Biochemist: The target is an ArsC/Spx/MgsR family protein from Maridesulfovibrio sp.

Target sequence: MDFTIRHIVKETPTKDEFLAWQKIAGVDKKKFVNTNGKKYKDMGLKETIDAMSDAELFELISADGMLVKRPILVNDDFVLIGFKLKEWEERF

Starting nanobody, numbered sequentially along the chain: EVQLVESGGGQVETGGSLRLSCQASGSITSIYMMAWFRQRPGKEREFVATIKVDDMNPTYGSSVKGRFTISRDNAKSTVYLQMNSLKPEDTAVYYCYALESGEISWGQGTQVTVSS

Predicted structure:
């Protein structure tokens, strides 16, 4: 079984990577966002995120890895976002 | 980078009106959304209104809906907040906000004071 490990802050995913991963995972754009972080609150994102397109949001979080939900596990067949033990056990 | 400069703040009596302006300048062209936030004395900053650049679709915070109107100039570098039927609880510093490609920018703020 293969997966990709990246340091989100040092090697933040690109907009196109988020779009591709969203298609594989079949999830809403907000699943990729660290909504518990101080930066999310400070940037007013709770109030503005729903007015953004998926591409606009992914451009924003690709410029600042502190906004990205972690960890993210990626392979050709699935994307897992955040640590959820049951989901990880089903794949491994 | 985008610089945002607010103007139009001041003192007004309850029931009065003010129009705030925010002019964007600096780097070109990729502003997707502009918004107003405010910070009332002793409170956390709160959302007032947004407008999407492409379709001019506004949204409003519940405490200002029906009284405030956000709009954008067709020349596309200025956003406005028309504030009608002002109340003392509208006293705050009002901040302009812009979402551009990969970045959010804030203005320095303009004071609005509504007296009884």
């Amino acid at each position: 079984m293969d997966f990709t490990i990246r340091h989100i802050v040092k090697e933040t995913p690109t907009k196109d990577e988020f779009l591709a991963w969203q298609k594989i995972a079949g999830v809403d754009k907000k699943k990729f966002v660290n909504t518990n972080g101080k930066k999310y609150k400070d940037m007013g994102l709770k109030e503005t995120i729903d007015a953004m397109s998926d591409a606009e949001l992914f451009e924003l979080i690709s410029a600042d890895g502190m906004l990205v939900k972690r960890p993210i596990l990626v392979n050709d067949d699935f994307v897992l976002i955040g640590f959820k033990l049951k989901e990880w056990e089903e794949r491994f | 980078e985008v610089q945002l400069v607010e103007s139009g703040g001041g003192q007004v009596e309850t029931g009065g009106s003010l129009r705030l302006s925010c002019q964007a300048s600096g780097s070109i062209t990729s502003i997707y959304m502009m918004a107003w936030f405010r910070q009332r004395p002793g409170k956390e900053r709160e959302f007032v209104a947004t407008i999407k650049v492409d379709d001019m679709n506004p949204t409003y915070g519940s405490s200002v809906k029906g009284r405030f109107t956000i709009s954008r100039d067709n020349a596309k570098s200025t956003v406005y907040l028309q504030m009608n039927s002002l109340k003392p609880e509208d006293t705050a510093v009002y901040y302009c906000y812009a979402l551009e490609s990969g970045e959010i920018s804030w203005g320095q703020g303009t004071q609005v004071t509504v007296s009884s």

Structural biologist: However plausible they seem, the structures and binding effects here are all computed, not measured.

Biochemist: What does Y97F do in the binder's CDR3?

Structural biologist: Predicted binding is much weaker. Y97 rests against target T48 and hydrogen-bonds to both T48 and the backbone of target M43. Phenylalanine keeps the ring but yields no reliable binding pose, suggesting that the hydroxyl anchors this spot.

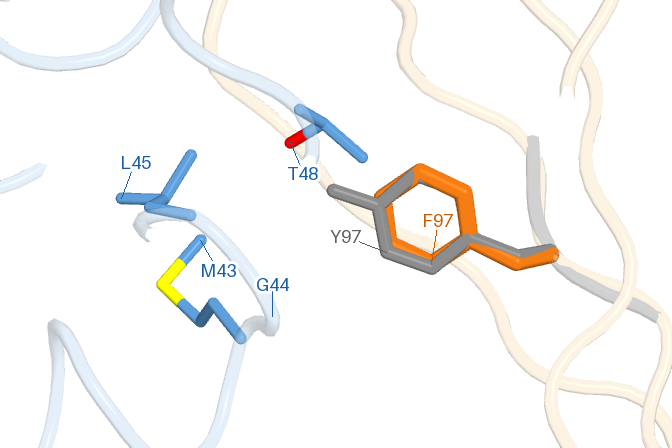
Y97F is overlaid on the earlier pose, with the old side chain gray, the new one orange, and target M43, G44, L45 and T48 blue. These views use one predicted model apiece and draw its polar contacts as dashes; the text counts only contacts that most of the models share.

Biochemist: And Y97I together with Y32H in CDR1?

Structural biologist: That candidate ranks far lower and cannot be placed with confidence. Y32 normally touches target E56 and hydrogen-bonds to target E59. Losing the Y97 hydroxyl could be explanation enough, so the effect of histidine is unclear.

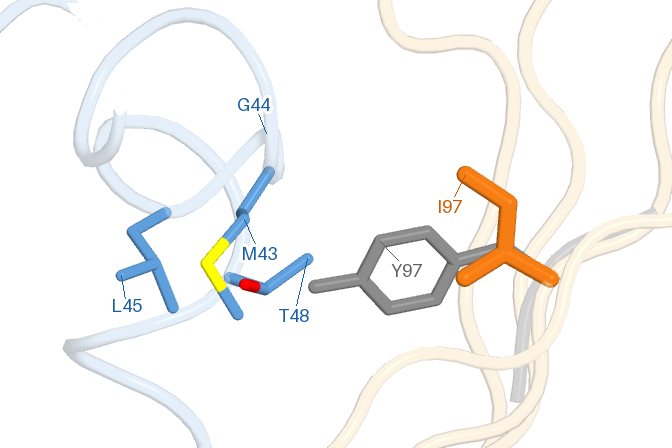
Y97I is superimposed on the earlier pose near target M43, G44, L45 and T48.

Biochemist: What about I104L in CDR3?

Structural biologist: The modelled interaction gets much weaker, with no dependable pose. I104 sits against a hydrophobic patch of target M43, L45 and L60. Leucine is the same size but branches differently, so shape probably matters here.

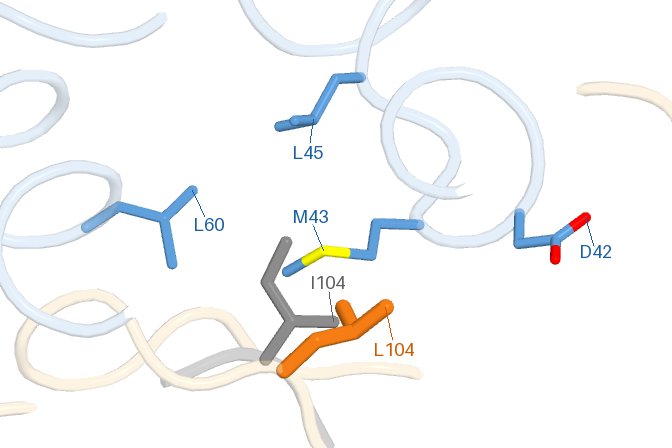
I104L is overlaid on the earlier pose beside target D42, M43, L45 and L60.

Biochemist: How does M33H in CDR1 fare?

Structural biologist: It is predicted to be very harmful. The flexible methionine lies against target T48 and A51, where a rigid, polar ring may fit poorly, though the candidate's placement is uncertain.

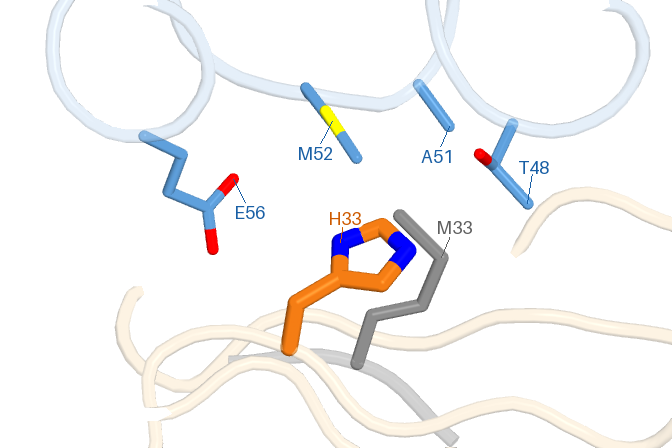
M33H is shown with target T48, A51, M52 and E56.

Biochemist: What happens with S101A in CDR3?

Structural biologist: It ranks higher and replaces the starting design as the running best. Serine's hydrogen bond to target E59 disappears, and alanine only grazes that residue, while binder M33 gains contact with target M52. Perhaps the bond barely repaid the cost of shedding water, or the binder settles more snugly without it.

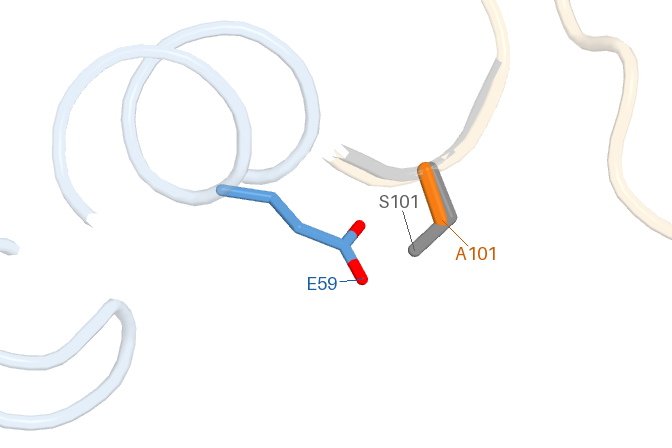
S101A is shown beside target E59.

Biochemist: From there, what do L99I and A101R do in CDR3?

Structural biologist: Predicted binding is far weaker, and no convincing pose emerges. L99 had nestled against target M52 and L60, with A101 just brushing target E59. Altered branching could spoil that packing, or arginine could crowd the loop; the two effects cannot be separated.

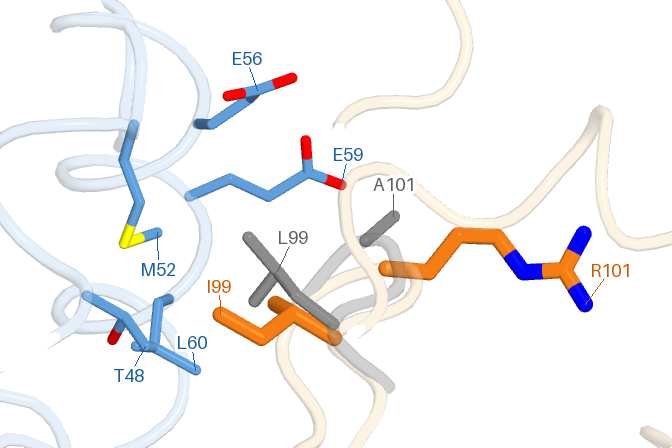
L99I and A101R appear with target T48, M52, E56, E59 and L60.

Biochemist: And I104R?

Structural biologist: It is expected to be a much weaker binder. Its position on the target is unresolved, but burying a charge against target M43, L45 and L60 would probably be costly.

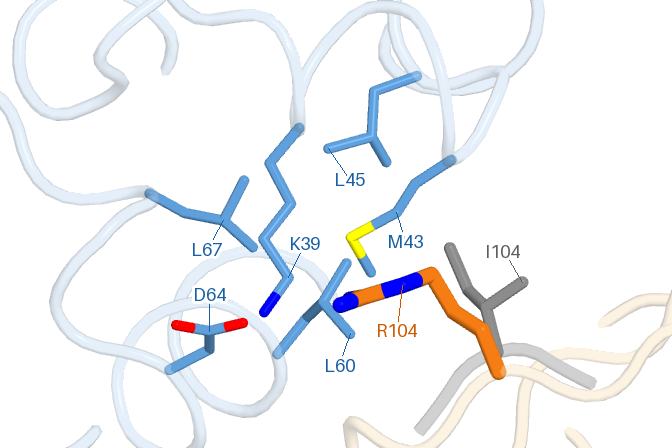
I104R is overlaid on the earlier pose among target K39, M43, L45, L60, D64 and L67.

Biochemist: How about Y32M with G102L in CDR3?

Structural biologist: The pair ranks far lower, without a trustworthy pose. Methionine cannot reproduce tyrosine's hydrogen bond to target E59, and leucine adds bulk where glycine skims target E59, L60 and A63. Either mutation could be responsible.

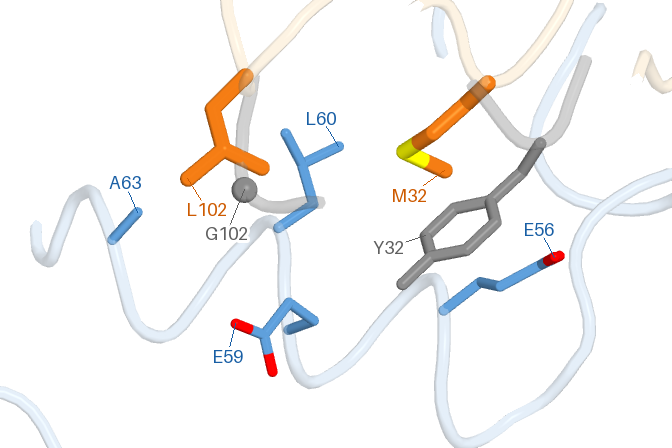
G102L and Y32M appear with target E56, E59, L60 and A63.

Biochemist: What does K52R do in CDR2?

Structural biologist: Predicted binding is stronger, so it joins S101A in the running best. Like lysine, arginine hydrogen-bonds to the backbone of target A51 and forms a salt bridge with target E56. Its broader charged group might bridge them more comfortably, but the unchanged contacts don't explain the gain.

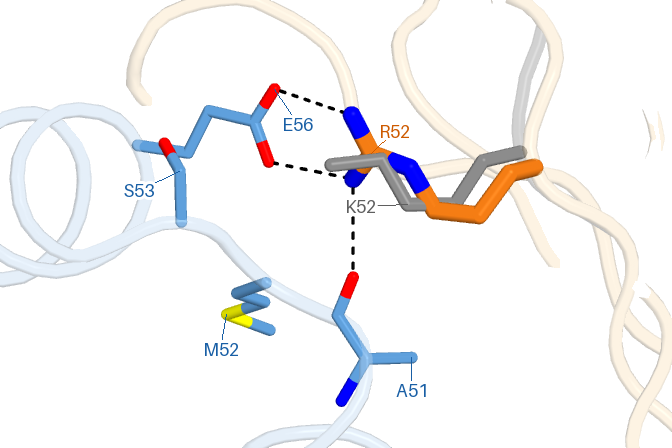
K52R is shown with target A51, M52, S53 and E56.

Biochemist: And M33N combined with G102R?

Structural biologist: The modelled interaction gets much weaker. R102 gains a salt bridge with target E59 and leans on target A63. However, N33 gives up methionine's packing against target T48, A51 and M52, and only brushes A51 and E56.

Elsewhere, binder Y32 loses its hydrogen bond to target E59, binder I104 loses contact with target L60, and binder D54 comes near the like-charged target E56. These costs apparently outweigh the new salt bridge, though neither mutation can be blamed alone.

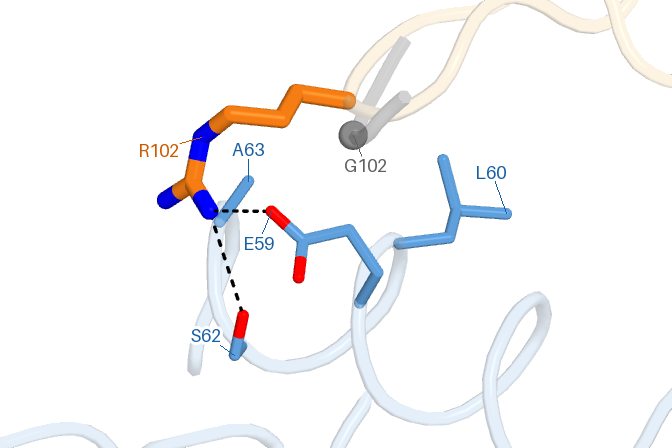
G102R is shown with target E59, L60, S62 and A63.

Biochemist: What comes of Y97A with L99V?

Structural biologist: Together they are predicted to be very harmful, leaving the binding mode uncertain. Both side chains shrink, presumably sacrificing the hydrogen bonds to target M43 and T48 and loosening the fit against target M52 and L60.

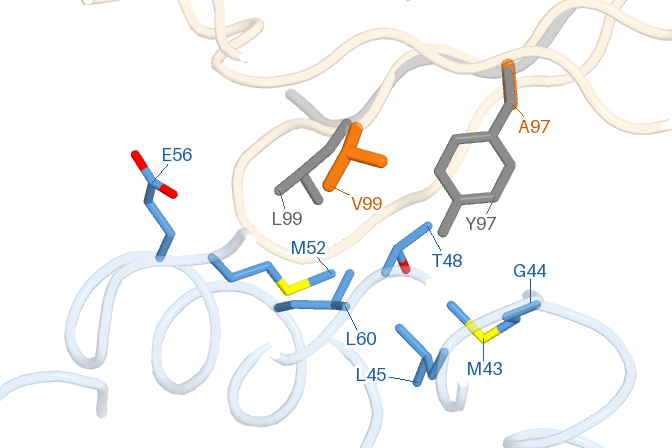
L99V and Y97A are overlaid on the earlier pose near target M43, T48, M52 and L60.

Biochemist: What about G102R with I104S?

Structural biologist: This candidate ranks far lower. With no reliable pose, there is no telling whether arginine reaches target E59 again. Small, polar serine probably leaves target M43, L45 and L60 poorly covered, although arginine may also contribute to the drop.

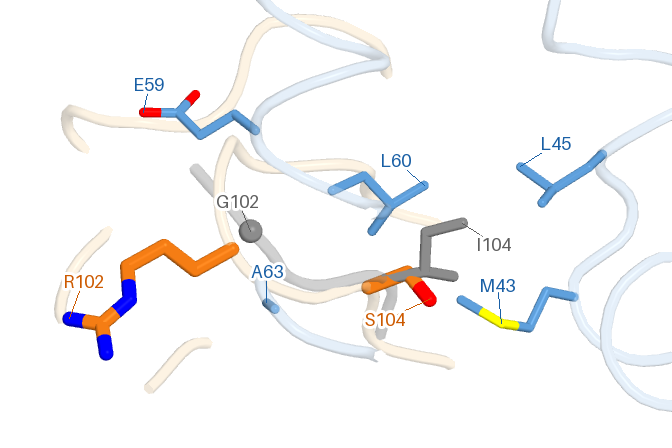
I104S and G102R are superimposed on the earlier pose near target M43, L45, E59, L60 and A63.

Biochemist: And I104A alone?

Structural biologist: Predicted binding is much weaker, and the complex is poorly defined. Alanine is nonpolar but likely too short to reach across the patch that isoleucine covers.

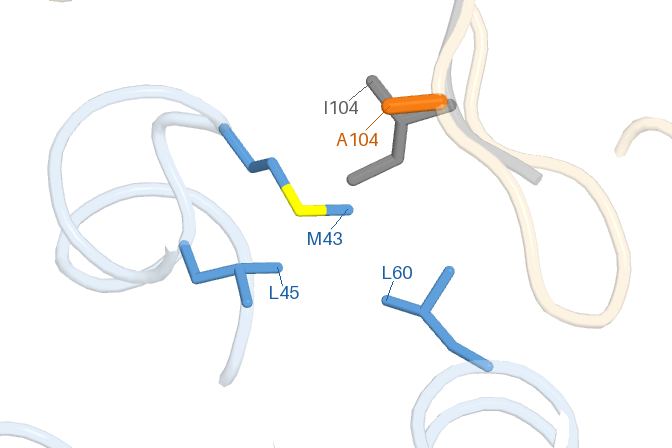
I104A is overlaid on the earlier pose beside target M43, L45 and L60.

Biochemist: How does Y97H do?

Structural biologist: It is expected to be a far weaker binder, with no clear placement. Histidine can form hydrogen bonds, but probably lacks tyrosine's reach toward target T48 and the target M43 backbone.

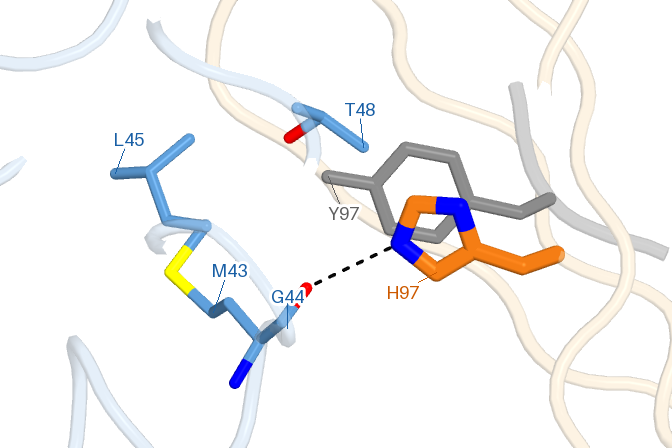
Y97H is shown with target M43, G44, L45 and T48.

Biochemist: What does I104L do now that S101A and K52R are present?

Structural biologist: It again ranks far lower and finds no credible pose. Those mutations don't seem to relax the preference for isoleucine's shape against target M43, L45 and L60.

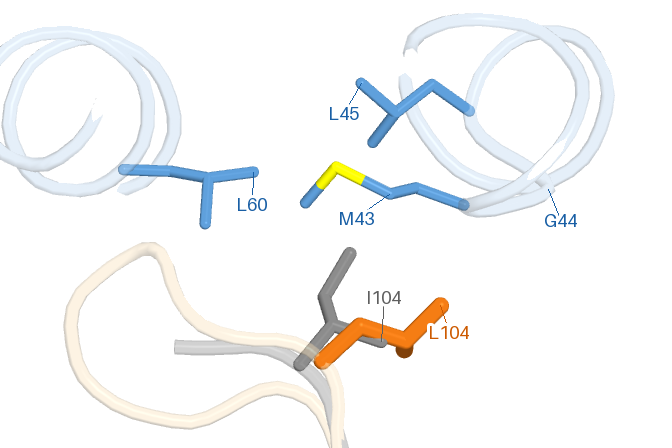
I104L is superimposed on the earlier pose near target M43, G44, L45 and L60.

Biochemist: And I104L paired with G102Y?

Structural biologist: The modelled interaction gets much weaker, and its geometry is uncertain. A large ring replacing the glycine near target E59, L60 and A63 doesn't rescue I104L. Since leucine alone does so poorly, tyrosine's own effect is unknown.

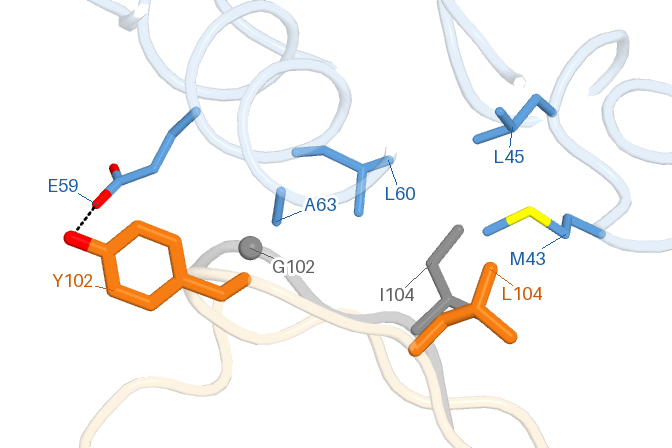
I104L and G102Y are overlaid on the earlier pose near target M43, L45, E59, L60 and A63.

Biochemist: What about M33L with T50I in CDR2?

Structural biologist: The pair is predicted to be helpful, and both enter the running best. L33 keeps methionine's contact with target A51 but loses target T48 and M52. Meanwhile, I50 packs against target T48, whereas binder T50 had no steady contact. Sharing this surface between two hydrophobic side chains may improve the fit, but neither is tested alone.

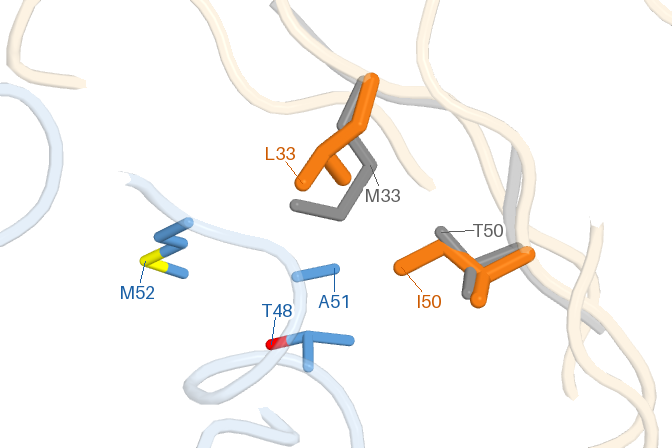
M33L and T50I appear with target T48, A51 and M52.

Biochemist: Which design is best overall?

Structural biologist: The one carrying M33L, T50I, K52R and S101A. It ranks far higher than the start, with moderate confidence in its predicted interface.

Its sequence is: EVQLVESGGGQVETGGSLRLSCQASGSITSIYLMAWFRQRPGKEREFVAIIRVDDMNPTYGSSVKGRFTISRDNAKSTVYLQMNSLKPEDTAVYYCYALEAGEISWGQGTQVTVSS

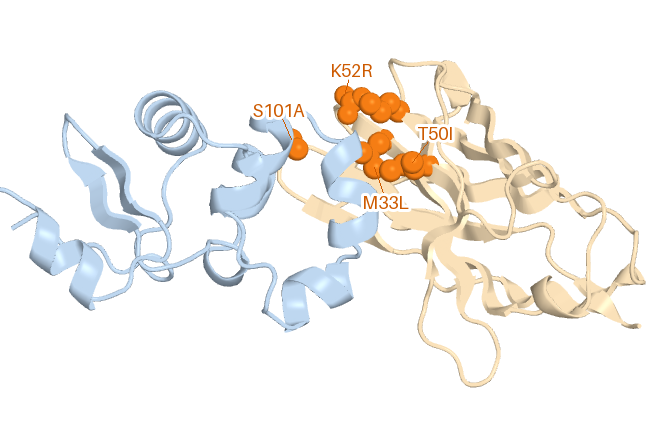
The final complex shows the target in pale blue and the binder in pale orange, with mutated side chains as orange spheres.

Biochemist: So what does this target want from a binder?

Structural biologist: The predictions favor closely fitted hydrophobic packing held by well-placed polar groups. In CDR3, that means tyrosine at 97 bonding to target T48 and the M43 backbone, leucine at 99 against target M52 and L60, and isoleucine at 104 against target M43 and L60.

In the other loops, they favor tyrosine at 32 bonding to target E59, arginine at 52 linking target A51 and E56, and the hydrophobic pair L33 and I50 covering target A51 and T48. The framework contributes too, although no mutation probes it: binder F37 and F47 meet target E47, W106 rests on target M43, E44 pairs with target K41, and R45 bonds to the target D42 backbone.

The predictions argue against replacing Y97 or I104, even conservatively, and against polar residues at binder position 33. Small residues look safest at 101 and 102, although bulky ones appear there only alongside other mutations. An added salt bridge seems a poor trade if the surrounding packing is lost.